Client: My target is a bacterial protein containing an HxlR-type helix-turn-helix domain. What is the site like?

Consultant: It spans helices, strands and loops, mixing several arginines with serines, prolines and some hydrophobic side chains.

Client: Here is the target: MARKVRCPVAYSLDIVGDRWTLQIIRDLLRGHTRFSDLRNTVEGIPGSVLSERLRLLEREGILERRQYSDHPPRAEYLLTAKGHSLGVVVGALSSWGERYAEHDLSLVDNECGHGVSVVYHCETCGRAAPRSRIRIVEAT

And the starting design, a minibinder of 67 residues: NEPIEIMAGAVGDADTRAQKEDAVSMVVREVPEEDLDETFALMFEYAKDDPELHAIVERHQAAVAAQ

Consultant: Bear in mind that the structures and outcomes I describe are a model's predictions, plausible but unconfirmed by measurement.

Client: The first mutant changes binder Glu30 to Tyr. On the binder's second helix, this glutamate rests against target Pro46 and hydrogen-bonds to the backbone of Gly47 and Ser48, plus the Ser48 side chain. What happens?

Consultant: It is a far poorer predicted binder, with no reliable placement on the target. A carboxylate can accept several hydrogen bonds at once, which a bulky ring with one hydroxyl probably cannot reproduce. The starting design remains the running best.

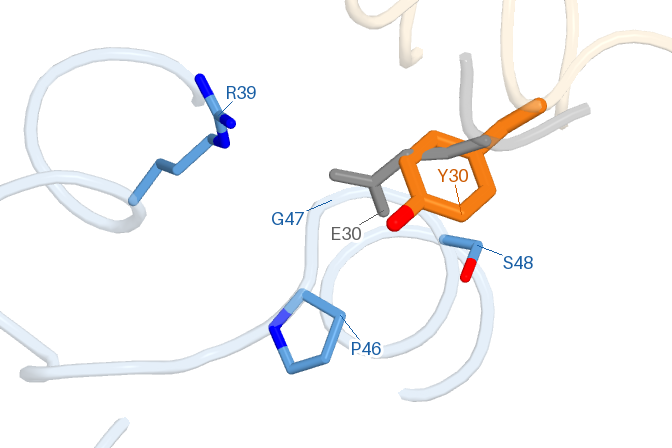
Binder Glu30 to Tyr near target Pro46, Gly47 and Ser48, with the old side chain gray, the new one orange and target residues blue. Only one of the repeated predictions is pictured each time, with dashes for its possible hydrogen bonds; the description keeps to bonds found in a majority of the models.

Client: What about Ile6 to Leu with Glu30 to Asp? Ile6, on the binder's first helix, touches target Phe35, Ser51, Leu54 and Arg55, while Glu30 makes those hydrogen bonds.

Consultant: The pair gives a poorer predicted binder, whose contacts are uncertain. Both edits preserve chemical character, so geometry may matter: aspartate is shorter, and leucine branches differently. Either could be responsible.

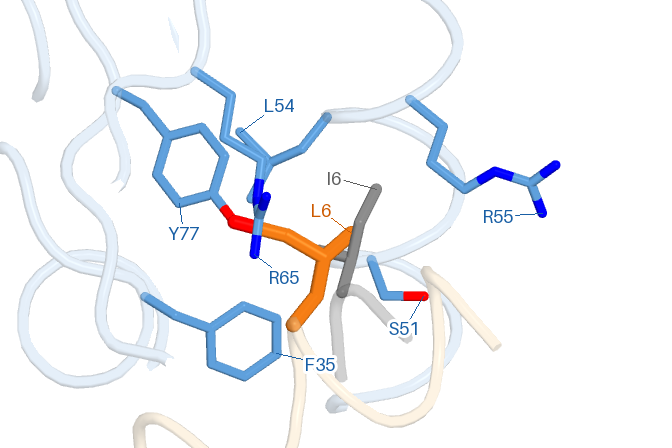
Binder Ile6 to Leu among target Phe35, Ser51, Leu54 and Arg55.

Client: On the binder's third helix, Tyr46 lies against target Pro73. How does Tyr46 to Glu fare?

Consultant: That mutant is a poorer predicted binder and finds no clear docked position. Aromatic rings stack well against proline, and a charged glutamate likely offers no equivalent surface.

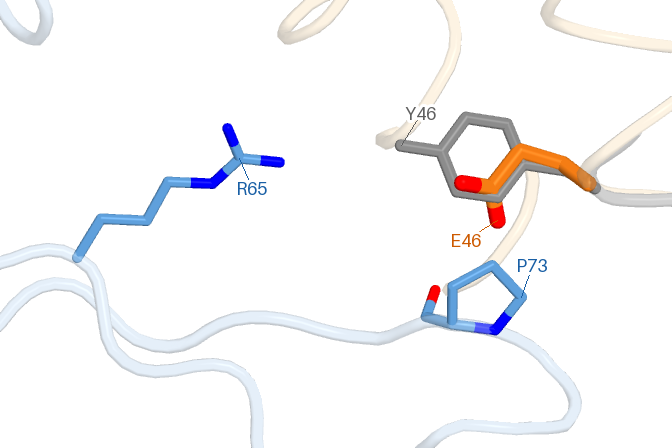
Binder Tyr46 to Glu, overlaid on the earlier pose, with target Arg65 and Pro73.

Client: Take Glu2 to Gln with Met7 to Gln. Binder Glu2 touches target Arg55 near the like-charged Glu58, and binder Met7 covers target Phe35, Gly47 and Ser48.

Consultant: The result is a much poorer predicted binder, without a trustworthy pose. Any relief of charge repulsion may be outweighed by making the methionine's position polar, or by losing an acid near arginine.

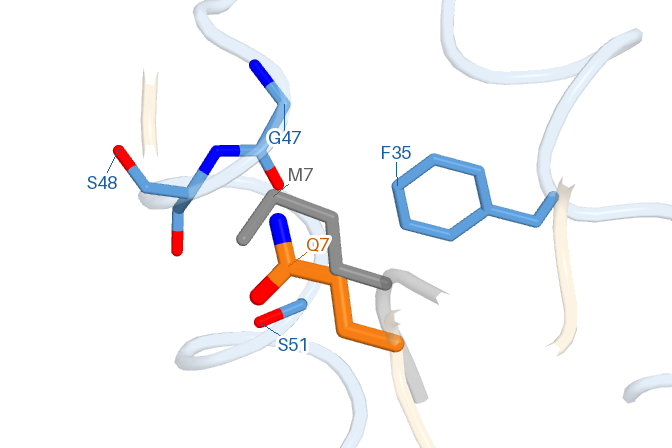
Binder Met7 to Gln, superimposed on the earlier pose, beside target Phe35, Gly47 and Ser48.

Client: And Ala14 to Lys with Glu30 to Thr? Binder Ala14 sits in a loop without steady target contact, whereas Glu30 bonds to target Gly47 and Ser48.

Consultant: This is a far poorer predicted binder, and its position is unresolved. Threonine probably cannot reach the glutamate's partners, though adding a positive charge against an arginine-rich site could also hurt.

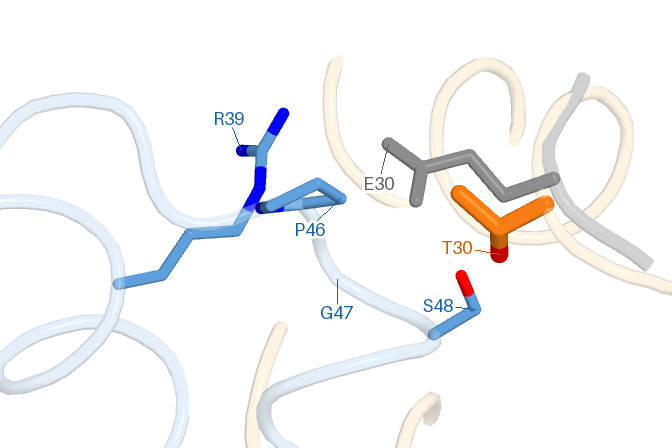
Binder Glu30 to Thr, laid onto the earlier pose, near target Pro46, Gly47 and Ser48.

Client: Suppose Glu30 to Arg comes with Tyr46 to Val, changing the binder's partners for target Gly47 and Ser48 and for target Pro73.

Consultant: Together they make a poorer predicted binder, with no dependable contacts to inspect. Arginine donates hydrogen bonds where an acceptor seems needed, and valine lacks the tyrosine's flat face.

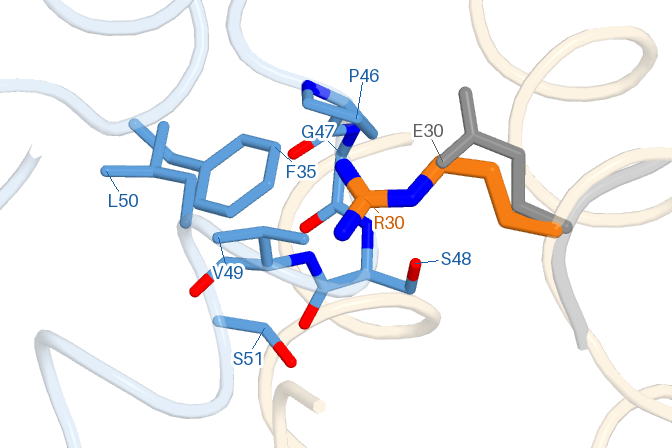
Binder Glu30 to Arg, placed on the earlier pose, with target Phe35 and Pro46 through Ser51.

Client: What of Glu2 to Ala with Asp22 to Asn? Binder Glu2 leans on target Arg55, and Asp22, on the binder's second helix, forms a salt bridge with target Arg39.

Consultant: It is a poorer predicted binder that docks without any certainty. Both edits remove negative charge, which plausibly weakens attraction to the target's arginines. The running best is still the starting design.

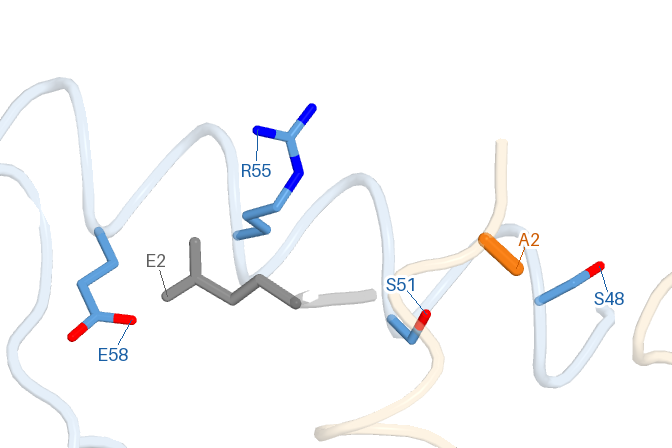
Binder Glu2 to Ala, overlaid on the earlier pose, near target Arg55 and Glu58.

Client: Consider Gly12 to Ser with Gln19 to Glu. Gly12, late in the binder's first helix, hydrogen-bonds through its backbone to target Arg74. Gln19, on the second helix, has no steady contact.

Consultant: This mutant is a better predicted binder and becomes the running best. Ser12 keeps the Arg74 bond and adds one to the backbone of target Pro73, while Glu19 still has no regular partner. Elsewhere, binder Pro3 gains packing against target Ser51, and binder Met7 loses target Phe35. The new hydroxyl may explain the gain, but so might the extra negative charge acting at a distance.

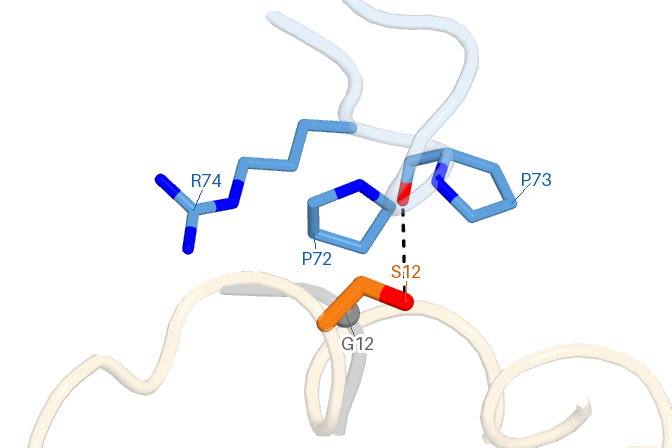
Binder Gly12 to Ser beside target Pro72, Pro73 and Arg74.

Client: On that background, what does Pro3 to Asp do? The binder's proline touches target Ser51, Glu52 and Arg55, and its backbone hydrogen-bonds to Ser51.

Consultant: It yields a better predicted binder, the new running best. Asp3 retains the backbone bond and adds a hydrogen bond to target Ser51 and a salt bridge with Arg55. Binder Ser12 and Tyr46 also pick up target Pro72. These gains apparently outweigh the loss of salt bridges from binder Glu2 to target Arg55 and binder Asp15 to target Arg74.

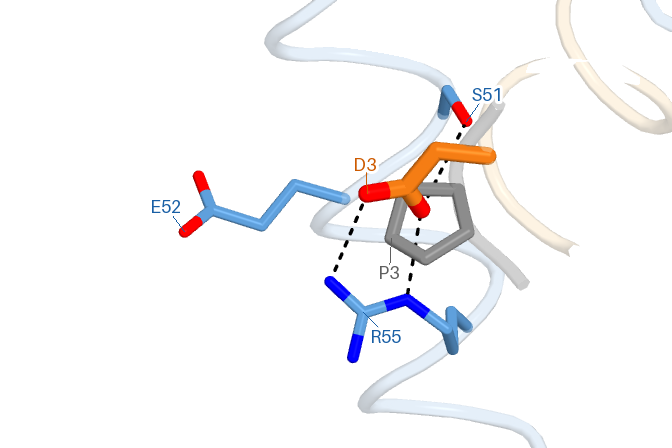
Binder Pro3 to Asp with target Ser51, Glu52 and Arg55.

Client: How about Met7 to Thr with Asp13 to Ile? Binder Met7 lies over target Phe35, Gly47 and Ser48 here. Binder Asp13 touches target Arg34 and hydrogen-bonds to the backbone and side chain of Ser36.

Consultant: A far poorer predicted binder results, with no convincing bound arrangement. Isoleucine's side chain cannot make the aspartate's hydrogen bonds, and threonine has less reach than methionine, so both may contribute.

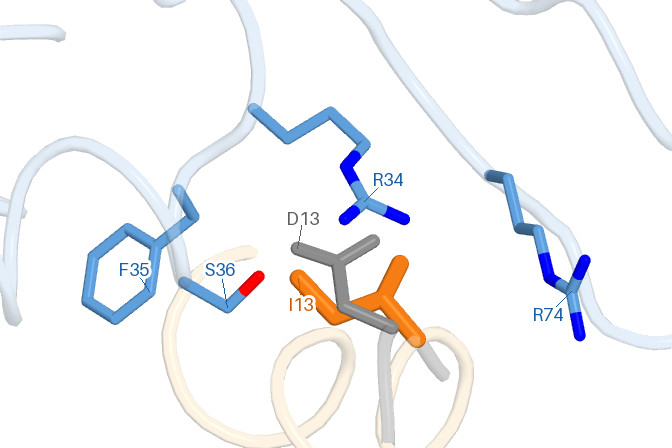
Binder Asp13 to Ile, set on the earlier pose, near target Arg34, Phe35 and Ser36.

Client: Next is Ile6 to Ala with Glu30 to Ile. Binder Ile6 meets target Phe35, Ser51 and Arg55, and binder Glu30 holds target Pro46 through Ser48.

Consultant: That combination is a much poorer predicted binder and cannot be placed reliably. Alanine likely leaves a hollow beside Phe35, while isoleucine gives the target's backbone no acceptor.

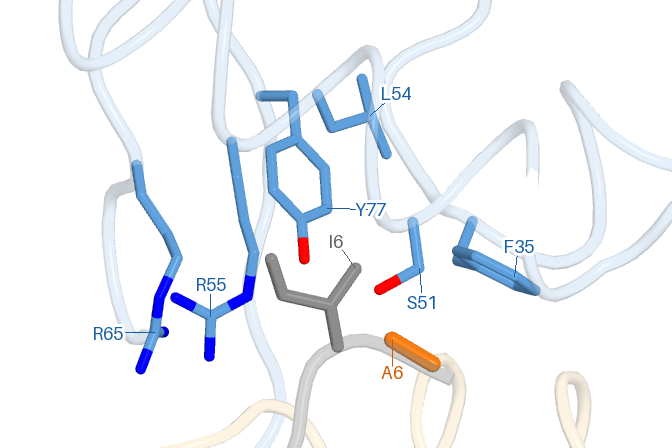
Binder Ile6 to Ala facing target Phe35, Ser51, Leu54 and Arg55.

Client: What happens with Asp13 to Tyr and Asp22 to Trp? These binder acids engage target Ser36 and Arg39, respectively.

Consultant: The mutant is a far poorer predicted binder, its interface undefined. Large rings presumably crowd spots suited to small carboxylates and forfeit the charge pairing, though neither edit is isolated.

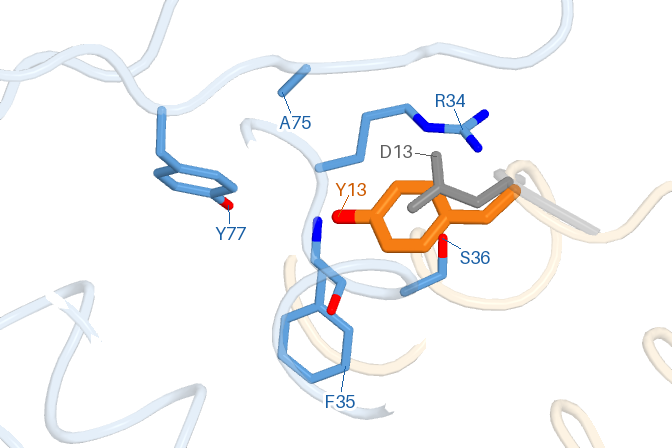
Binder Asp13 to Tyr, superimposed on the earlier pose, with target Arg34, Phe35 and Ser36.

Client: And Glu30 to Ser with Tyr46 to Lys? The binder's glutamate bonds to target Gly47 and Ser48, and its tyrosine now rests on target Pro72 and Pro73.

Consultant: They produce a much poorer predicted binder with no settled pose. Serine is polar but probably too short, and lysine trades a ring for a positive charge the target may repel.

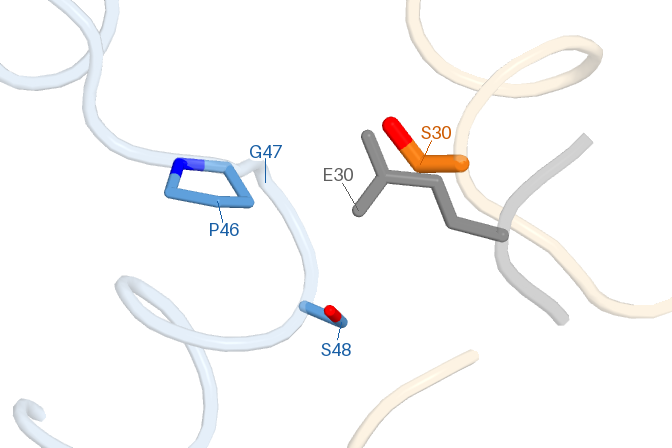
Binder Glu30 to Ser beside target Pro46, Gly47 and Ser48.

Client: Take Asp3 to Val with Ala8 to Leu. Binder Asp3 hydrogen-bonds to target Ser51 and pairs with Arg55. Ala8, on the same binder helix, has no steady contact.

Consultant: This is a far better predicted binder, and both edits enter the running best. Val3 gives up the salt bridge but keeps the backbone bond to target Ser51 and nestles against Glu52 and Arg55. Binder Ile6 gains contact with target Leu54, binder Met7 a backbone hydrogen bond to target Ser51, and binder Met26 contact with target Gly47. Leu8 makes no lasting contact. The helix may seat more snugly, but the contacts do not show which edit is responsible.

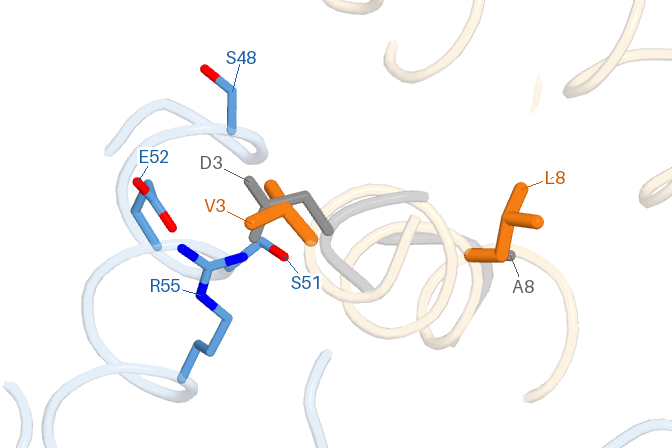
Binder Asp3 to Val and Ala8 to Leu, with target Ser48, Ser51, Glu52 and Arg55.

Client: From there, what about Ile6 to Val with Tyr46 to Arg? Binder Ile6 now touches target Phe35, Ser51, Leu54, Arg55 and Arg65, and binder Tyr46 covers target Pro72 and Pro73.

Consultant: It is a far poorer predicted binder. Val6 no longer reaches target Arg65, and Arg46 keeps only Pro73. Binder Glu2 swaps its salt bridge from target Arg65 to Arg55, moving away from Glu58, and binder Val3 loses Arg55. Thinner packing in both regions is a likely cause.

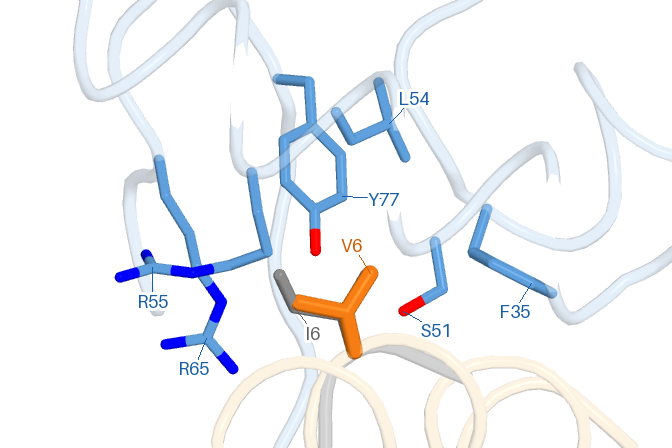
Binder Ile6 to Val among target Phe35, Leu54, Arg55 and Arg65.

Client: How does Ile6 to Phe do alone, starting from that same pocket beside target Phe35?

Consultant: That edit makes a much poorer predicted binder. The ring reaches target Tyr77 but loses Phe35, and binder Glu2 loses its salt bridge with target Arg65. The pocket seems to select for shape as well as hydrophobicity.

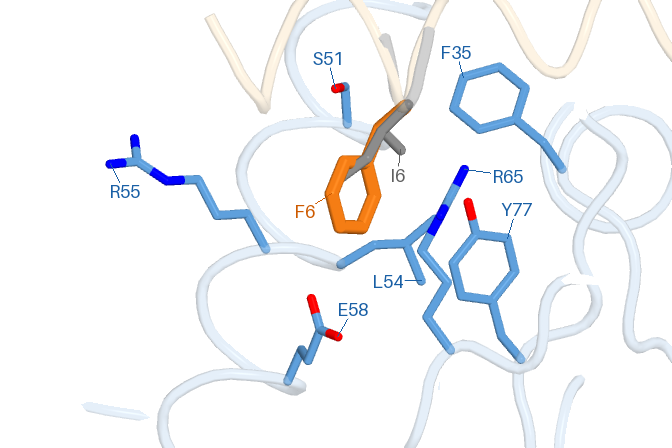
Binder Ile6 to Phe with target Phe35, Leu54, Arg65 and Tyr77.

Client: And Met26 to Ala? This methionine, on the binder's second helix, lies against target Arg39 and Gly47.

Consultant: The outcome is a far poorer predicted binder. Ala26 only grazes target Arg39, which now pairs with binder Glu30 instead of Asp22, and Glu30 loses its bond to the side chain of target Ser48. The methionine probably both fills space and keeps the neighboring polar contacts organized.

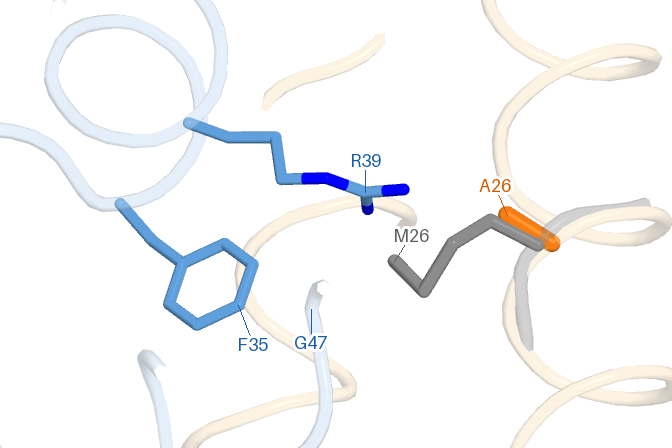
Binder Met26 to Ala near target Phe35, Arg39 and Gly47.

Client: Which design comes out best overall?

Consultant: The one carrying Pro3 to Val, Ala8 to Leu, Gly12 to Ser and Gln19 to Glu. It is a far better predicted binder than the start, with a confidently modelled interface. Its sequence is: NEVIEIMLGAVSDADTRAEKEDAVSMVVREVPEEDLDETFALMFEYAKDDPELHAIVERHQAAVAAQ

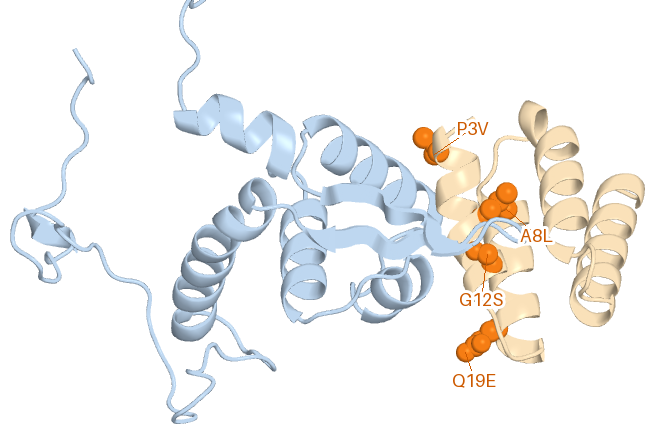
The whole final complex, with the target pale blue, the binder pale orange and side chains that differ from the start as orange spheres.

Client: So what does this target want from a binder?

Consultant: The predictions favor a closely fitted hydrophobic face on the first helix: Val3 against target Arg55, Ile6 between target Phe35 and Leu54, and Met7 and Ala10 on target Phe35. They also favor a long nonpolar side chain at binder position 26 and tyrosine at 46, against the target's prolines.

Around that packing, they favor binder acids with the right reach: Glu30 for target Gly47 and Ser48, Asp13 for target Arg34 and Ser36, Asp22 for target Arg39, and Glu2 for target Arg65. Binder Ser12 adds a small donor for the backbone of target Pro73. Several of these preferences rest only on paired edits, and the binder's Leu8 and Glu19 may help without steady contact.

The predictions argue against replacing those acids, resizing Ile6, trimming Met26 or putting a charge at position 46.